Researcher: The target is a DUF4254 domain-containing protein from Nocardia, possibly just one domain of it, and the binder is a 94-residue minibinder.

Target sequence: MLRSARALAELHTRRAQVADPILIAEIDCRRGELIDDINEWVERELPGYRTGVALRTDVLGPMVDRMAGSWVAANRAIDRDGARSDTTHKHWYHLAELVDGYTDLVSGVATPPAR

Starting design: QSMSFSEFKKILKKEAKKEFPDVSVKDVLKKKYKIVKDYLKDSDDLSDDEKEKILKAVKNDDDSIDKFIKSSKVSPFLKAMLKTLALYLLFNPP

Computed backbone of the complex, before any changes:
């Protein structure tokens, strides 16, 4: 899981640097493969998540991808604009919101839902 | 139904040991400490004692971080930084 999550962060960094639509499509294809790898890990390693269609293995990978993109943006903003910039704060607030959502998804996947 | 912040960190630490056995979790967490320390250096909303308690909790990866995330005395930006510290394990293991 962590190798795929790190690779997603690296792809988001690279995606921000390219303009060629062919290269962007190749990056997005590779992101899709890594998203699938994360979803497969959830299915294998978090057996308490196998309740109902709504808690499927296909939701955590896309959330990790969103956090990777937001992580890259937030860290670039703090490096460029410093910790006191309004732009930096907005990126870090968005990242924190995604962490709250990821924590809720993992809780629902890792722990069986209430009856 | 939400997982606590500390449960999220435990999952990530376990995965970091499994997937990156040669990488020190301690070294990954040092980077988060430096970022928080640099932010607190210029903070005017907290006493030196309060800053020291937050930095100690971050350094030791202490469950008391959850207390600071919920505190009305901690700025929204500092709360966001504390909530996202575990992402250093997820996206930047070395």
């Amino acid at each position: 899981m962590l190798r795929s999550a790190r690779a997603l962060a690296e792809l988001h960094t690279r995606r921000a640097q390219v303009a060629d639509p062919i290269l962007i499509a190749e990056i997005d294809c590779r992101r899709g493969e890594l998203i699938d790898d994360i979803n497969e890990w959830v299915e294998r390693e978090l057996p308490g998540y196998r309740t109902g269609v709504a808690l499927r293995t296909d939701v955590l990978g896309p959330m990790v991808d969103r956090m990777a993109g937001s992580w890259v943006a937030a860290n670039r903003a703090i490096d460029r604009d410093g910790a006191r910039s309004d732009t930096t704060h907005k990126h870090w607030y968005h990242l924190a919101e995604l962490v709250d959502g990821y924590t809720d998804l993992v809780s629902g996947v890792a722990t069986p839902p209430a009856r | 139904q939400s997982m606590s912040f500390s449960e999220f960190k435990k999952i990530l630490k376990k995965e970091a040991k499994k997937e990156f056995p040669d990488v020190s979790v301690k070294d990954v967490l040092k980077k988060k400490y430096k970022i928080v320390k640099d932010y607190l250096k210029d903070s005017d909303d907290l006493s030196d004692d309060e800053k020291e308690k937050i930095l100690k909790a971050v350094k030791n990866d202490d469950d008391s971080i959850d207390k600071f995330i919920k505190s009305s005395k901690v700025s929204p930006f500092l709360k966001a930084m504390l909530k996202t510290l575990a992402l250093y394990l997820l996206f930047n293991p070395p």

How does it sit?

Modeller: Every structure and outcome here comes from prediction, with nothing measured in an assay. The binder's helix 5 lays F77, T84, L87 and F91 along a largely hydrophobic target surface that includes W92, L95, W71 and M67. From helix 1, binder E19 reaches the target's N-terminus. This design is our first reference, the best so far, against which a step is compared.

Researcher: Take the binder substitutions Y39->A + F77->H. Y39 grazes target A83 and R84, while F77 rests against target A83, T88, H89, W92 and Y93. What happens?

Modeller: The step is predicted to diminish binding. A39 has no steady contact. H77 hydrogen-bonds to target H89 and, through its backbone, to Y93, but loses the rest of the pocket. Polar bonds may be poor compensation for phenylalanine's broad contact.

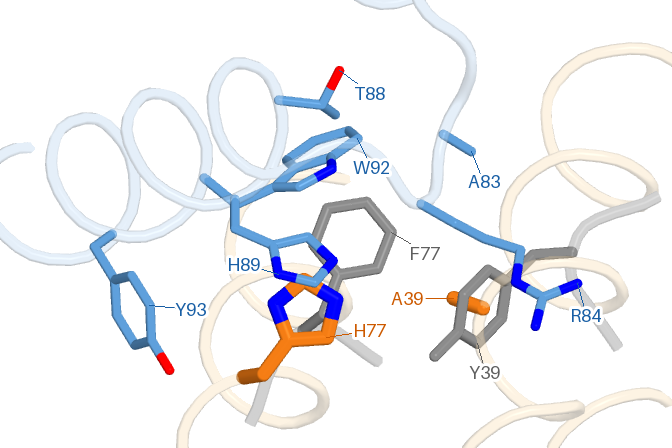
Binder F77->H + Y39->A near target R84, H89, W92 and Y93, with old side chains gray, new ones orange and target residues blue. Dashes in these pictures mark polar contacts in a single prediction; the discussion ignores those that don't recur across predictions.

Researcher: And E19->A + F91->Y? E19 hydrogen-bonds to the backbone of target M1, L2 and R3, and F91 nestles among target A5, A9, V64, M67, A68 and W71.

Modeller: This is predicted to diminish binding sharply, with no reliable placement of the binder. Alanine cannot make those side-chain bonds, and tyrosine brings a hydroxyl to a nonpolar pocket. Either could be responsible.

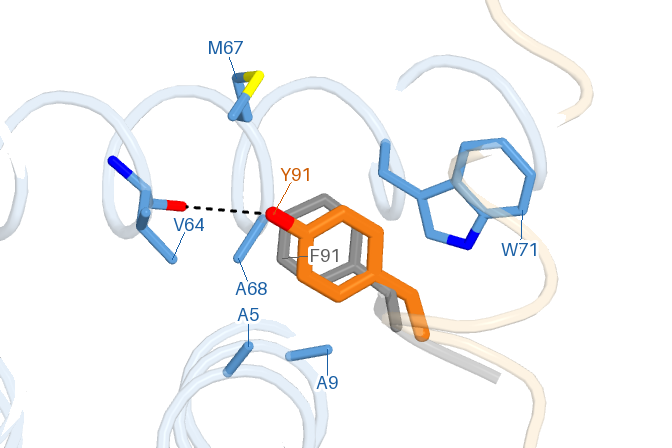
Binder F91->Y with target A5, V64, M67 and W71.

Researcher: What about F8->L + D42->E? F8 leans on target Y102, and D42 only brushes target R84.

Modeller: Predicted binding is essentially unchanged, so the reference stays. E42 forms a salt bridge with R84, while L8 hardly reaches Y102. A gain and a loss may cancel, or both may matter little.

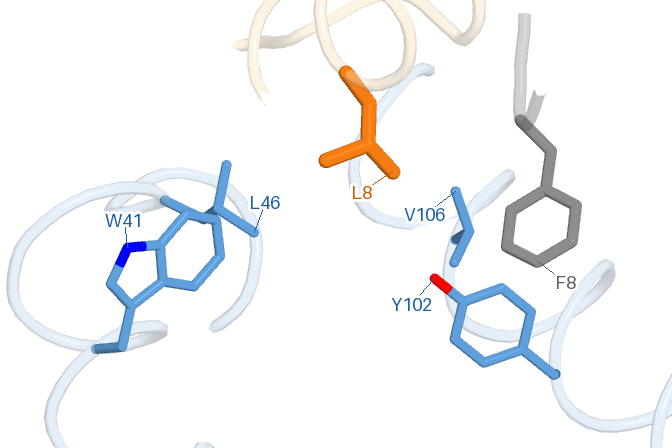
Binder F8->L near target W41, L46 and Y102, with the old binder laid onto the new pose.

Researcher: Suppose those light and deep contacts of D42 and F91 change together, as D42->T + F91->H.

Modeller: That is predicted to diminish binding. T42 hydrogen-bonds to target R84, but H91 merely skims target M1, L2, A5 and R6, and binder L87 loses target W71. The polar ring probably suits the hydrophobic pocket poorly.

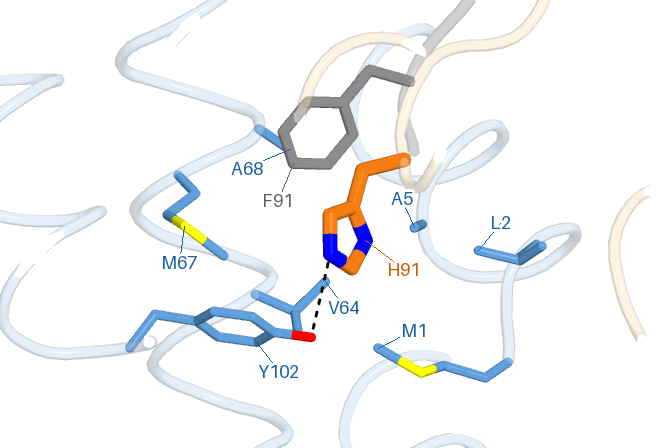
Binder F91->H with target M1, L2, A5, V64 and M67.

Researcher: How about A16->V + E19->D + F91->L? A16 lightly touches target L2, beside E19's backbone bonds, and F91 fills its pocket.

Modeller: The combination is predicted to diminish binding greatly, and the pose is uncertain. Aspartate keeps the charge with less reach, and leucine stays hydrophobic with less surface. Shape may matter as much as chemical class, though no substitution is isolated.

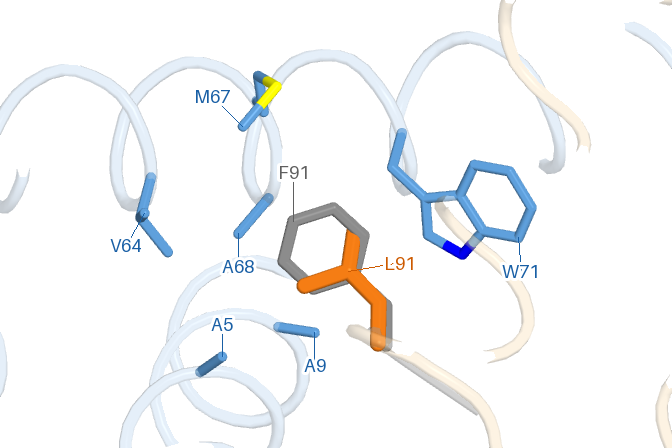
Binder F91->L with target A9, V64, A68 and W71.

Researcher: Next is E19->Q + L87->W + F91->Y. Between helix 5's T84 and F91, L87 contacts target M67, W71, L95 and V99.

Modeller: Again the step is predicted to diminish binding severely, leaving no trustworthy pose. Enlarging two neighbouring side chains could crowd the interface just as E19 loses its charge.

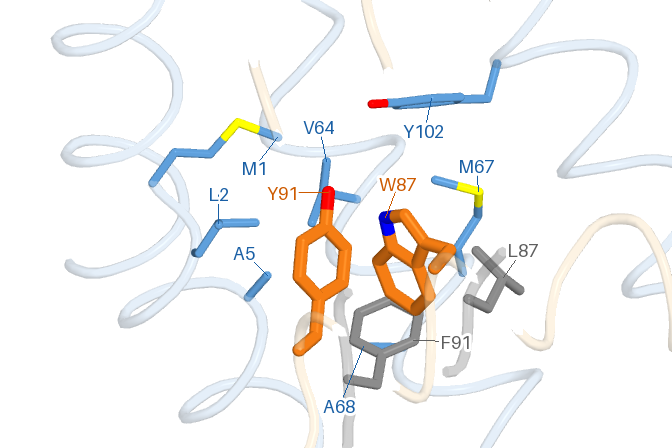
Binder F91->Y + L87->W near target A5, V64, M67 and Y102.

Researcher: What if the residues at the target's N-terminus and its H89 pocket change, with E19->K + F77->A?

Modeller: They are predicted to diminish binding. K19 still touches target L2, but loses the hydrogen bonds and puts positive charge near target R3. A77 keeps H89 and a backbone bond to Y93, losing the other pocket contacts. Repulsion and lost packing probably both contribute.

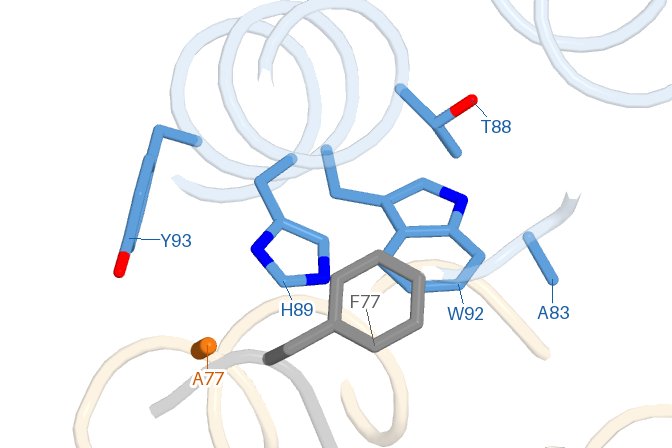
Binder F77->A with target T88, H89, W92 and Y93.

Researcher: And E19->M + F91->H, at the backbone bonds and the pocket by target V64?

Modeller: This pair is predicted to diminish binding steeply, and the binder cannot be placed with confidence. H91 retained a pose when E19 was present, which suggests that disturbing both sites costs more.

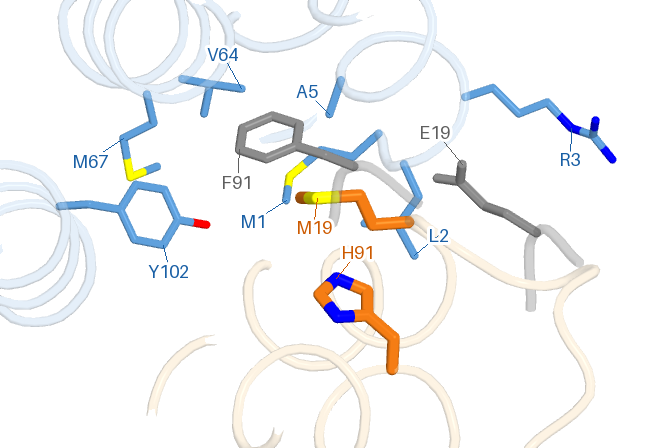
Binder F91->H + E19->M near target M1, L2, R3 and V64, with the variant laid onto the earlier design's pose.

Researcher: Consider E19->S + T84->W. Besides E19's usual partners, this involves target L95 and A96, which T84 lies against.

Modeller: It is predicted to diminish binding heavily, without a dependable pose. Serine may be too short to reach the target's backbone, and tryptophan too large for threonine's space.

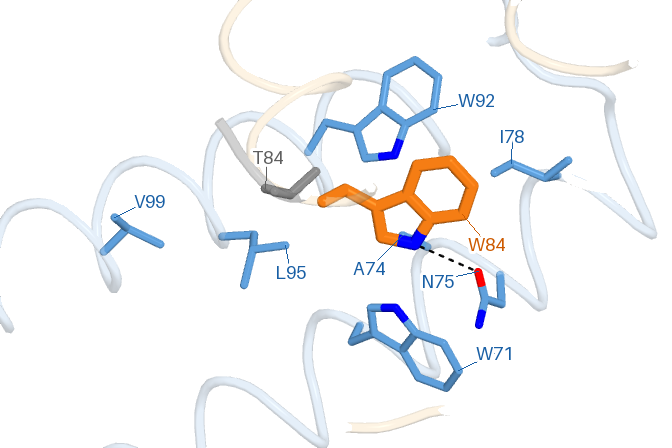
Binder T84->W with target W71, I78, W92 and L95.

Researcher: What of Q1->Y + E19->Q + L87->W? Q1 has no steady contact, and the other two start from the sites already described.

Modeller: The step is predicted to diminish binding. Y1 grazes target G48, and Q19 hydrogen-bonds only to R3. W87 touches target V99 and Y102 but gives up M67, W71 and L95, probably for lack of room. Q19 and W87 fared much worse alongside Y91, which casts suspicion on that tyrosine, although position 1 also differs.

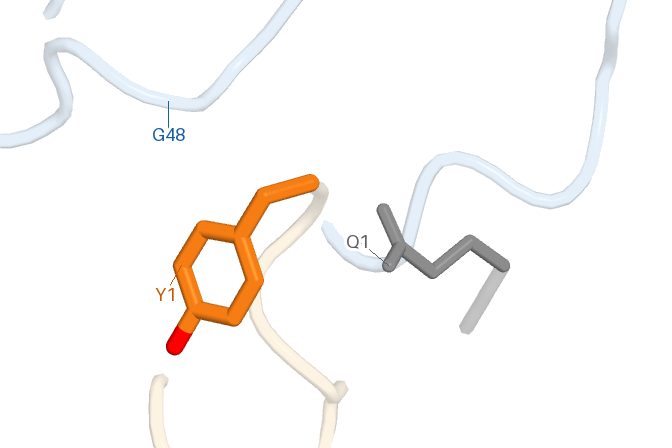
Binder Q1->Y near target G48, with the old binder laid onto the new pose.

Researcher: Then A80->L + P94->Q? A80 sits against target W92, and P94 just brushes target R6.

Modeller: These are predicted to diminish binding drastically, with no convincing pose. Leucine may push helix 5 away from the target, though the effect of losing proline cannot be separated.

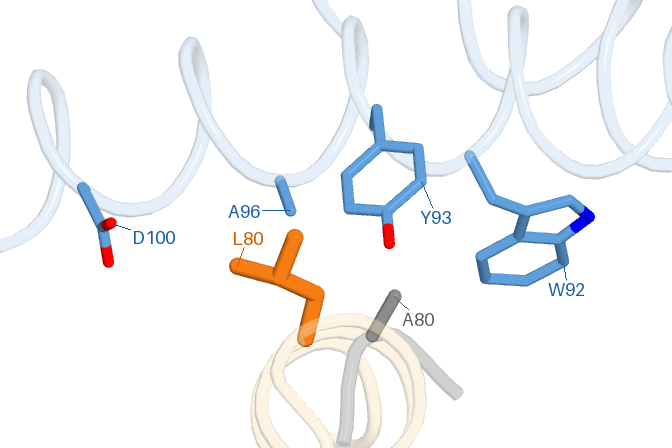
Binder A80->L with target W92, Y93, A96 and D100.

Researcher: Now P76->E + K83->F + N92->I. These binder residues respectively touch target Y93, form a salt bridge with D100 and touch W71.

Modeller: Together they are predicted to diminish binding by a wide margin, and the placement is unreliable. Phenylalanine cannot pair with D100's charge, which is one plausible cause among the three substitutions.

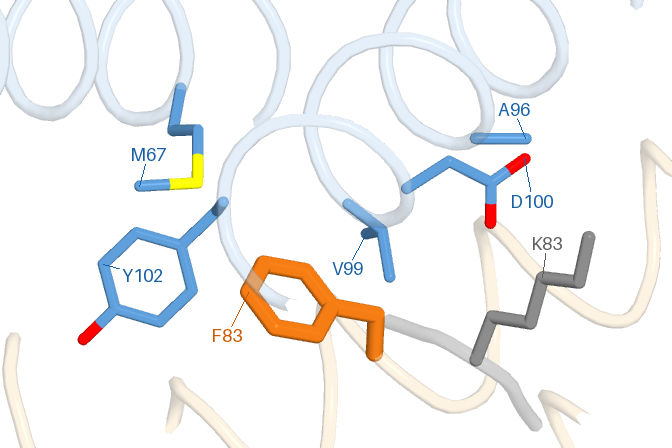
Binder K83->F with target A96, V99, D100 and Y102.

Researcher: What about Q1->S + A86->P? Neither old residue has a steady target contact.

Modeller: This is predicted to boost binding, and it becomes the reference. Neither new residue has a steady contact either, so the contacts do not explain it. Proline often bends a helix and might reshape helix 5, but that is conjecture.

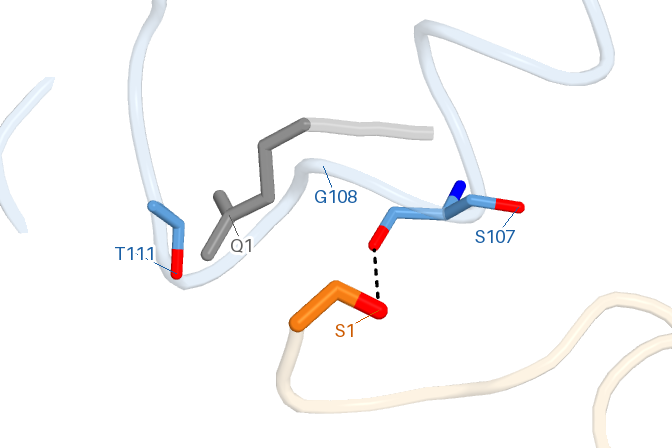
Binder Q1->S near target S107, G108 and T111, with the old binder laid onto the new pose.

Researcher: On that reference, take I11->T + F77->V + A80->I. I11 meets target W41, F77 contacts target A83, T88, H89 and W92, and A80 touches W92.

Modeller: The step is predicted to diminish binding strongly. T11 loses W41, and V77 keeps only H89 and W92. I80 adds target Y93 and A96, and binder Y88 hydrogen-bonds to target N75, but these apparently cannot offset the lost hydrophobic packing.

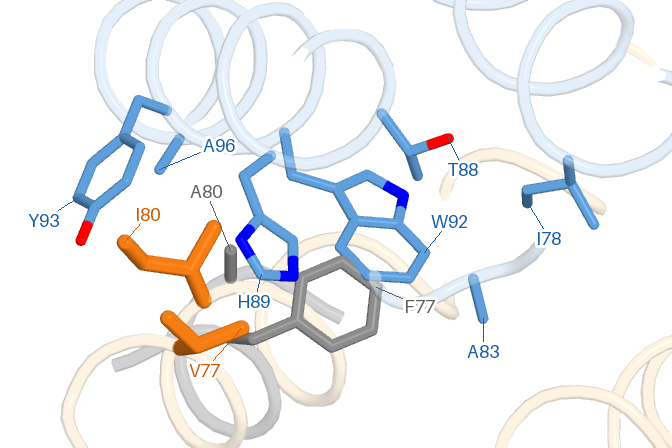
Binder F77->V + A80->I with target T88, H89, W92, Y93 and A96.

Researcher: And A80->V + L87->F, where the old residues meet target W92 and the patch of M67, W71, L95 and V99?

Modeller: They are predicted to diminish binding. V80 adds target L95 and A96, while binder T84 loses both. F87 trades W71 and L95 for Y102, much as tryptophan did. Extra bulk seems to displace existing contacts here.

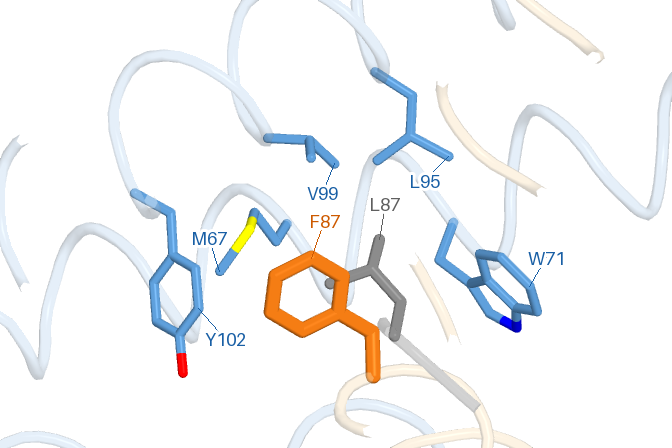
Binder L87->F with target M67, W71, L95, V99 and Y102.

Researcher: How does S2->D + F8->M + K83->R fare? S2 grazes target S107, F8 meets Y102, and K83 lies against A96 and pairs with D100.

Modeller: It is predicted to diminish binding. D2 has no steady contact, and M8 touches target V99 and Y102. R83 keeps the salt bridge but loses A96, and binder A80 loses target W92. Charge alone may not reproduce lysine's fit, though the cause is unresolved.

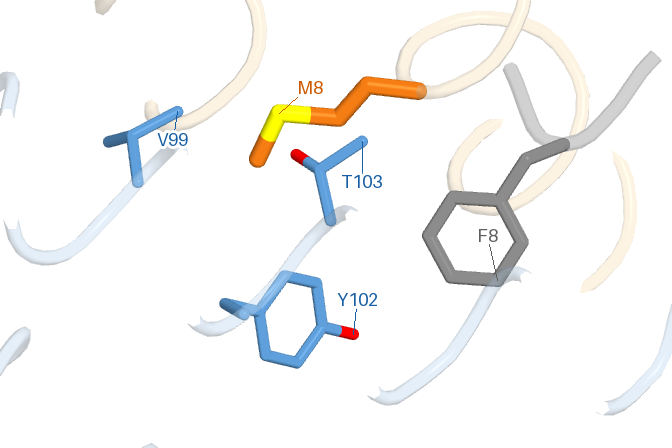
Binder F8->M near target V99, Y102 and T103, with the old binder laid onto the new pose.

Researcher: What happens with T84->V + N92->E? T84 contacts target L95 and A96, and binder N92 now only skims target R6 and W71.

Modeller: The pair is predicted to boost binding and is carried forward. V84 keeps both contacts and adds target W92, although binder A80 loses it. E92 settles against W71. Valine replaces threonine's hydroxyl with a methyl at nearly the same size, which probably suits this nonpolar patch, but E92 may share the credit.

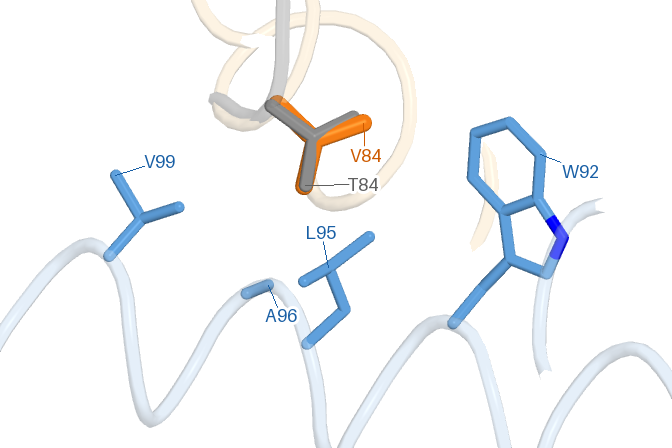
Binder T84->V with target W92, L95, A96 and V99.

Researcher: Next, K32->I + V36->I + P93->V. The first two, on helix 2, have no steady target contact, and P93 brushes target R6.

Modeller: This step is predicted to boost binding, so all three enter the reference. I32 reaches target W92, while I36 stays out of contact and V93 still only brushes R6. Binder K31 and D42 gain salt bridges to target D79 and R84, and binder Y88 hydrogen-bonds to target N75. Helix 2 seems to sit closer, widening the interface.

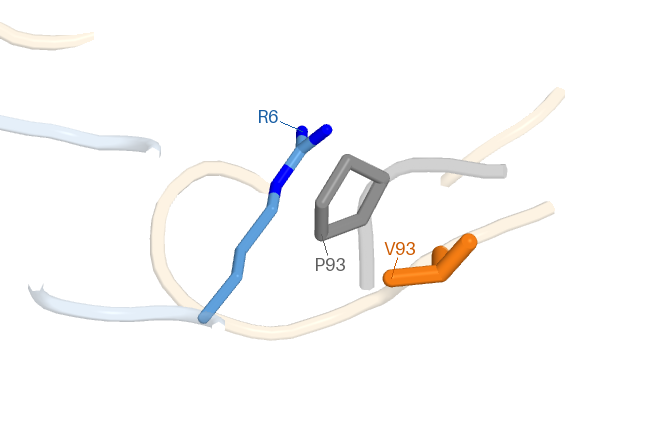
Binder P93->V beside target R6.

Researcher: And A16->L + M81->Q? A16 hardly reaches target L2, and M81 lies against target W92.

Modeller: These are predicted to boost binding and are kept. L16 now rests firmly on L2, and Q81 retains W92. Binder I35 also gains W92, S2 gains target V106, and M3 shifts from V106 to L46. Leucine's reach toward L2 is a plausible reason, though glutamine's share is unknown.

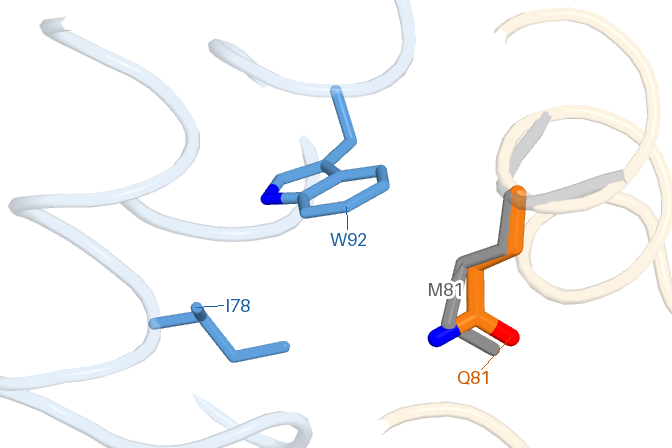
Binder M81->Q with target I78 and W92.

Researcher: Which design comes out best overall?

Modeller: That one, carrying Q1->S + A16->L + K32->I + V36->I + M81->Q + T84->V + A86->P + N92->E + P93->V. It is predicted to boost binding greatly over the start, with a confidently modelled interface.

Final design: SSMSFSEFKKILKKELKKEFPDVSVKDVLKKIYKIIKDYLKDSDDLSDDEKEKILKAVKNDDDSIDKFIKSSKVSPFLKAQLKVLPLYLLFEVP

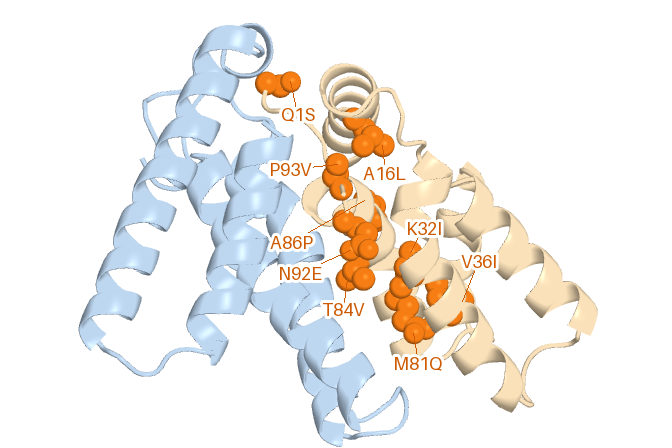
The whole final complex, with the target pale blue, the binder pale orange and side chains that differ from the start as orange spheres.

Researcher: So what does this target want from a binder?

Modeller: The predictions favor a closely fitted hydrophobic face on helix 5: phenylalanine at 77 by target H89 and W92, valine at 84 by L95, leucine at 87 by M67 and W71, and phenylalanine at 91 among A5, V64 and A68. Binder L16 and I32 extend that packing to target L2 and W92. Around it, they favor glutamate at 19 for the target's N-terminal backbone, and binder K83, K31 and D42 opposite target D100, D79 and R84.

They disfavor replacing E19, making 77 or 91 smaller or more polar, enlarging 80, and putting bulky aromatics at 84 or 87. Since every step combines substitutions, these preferences are inferred from the pattern rather than established one position at a time.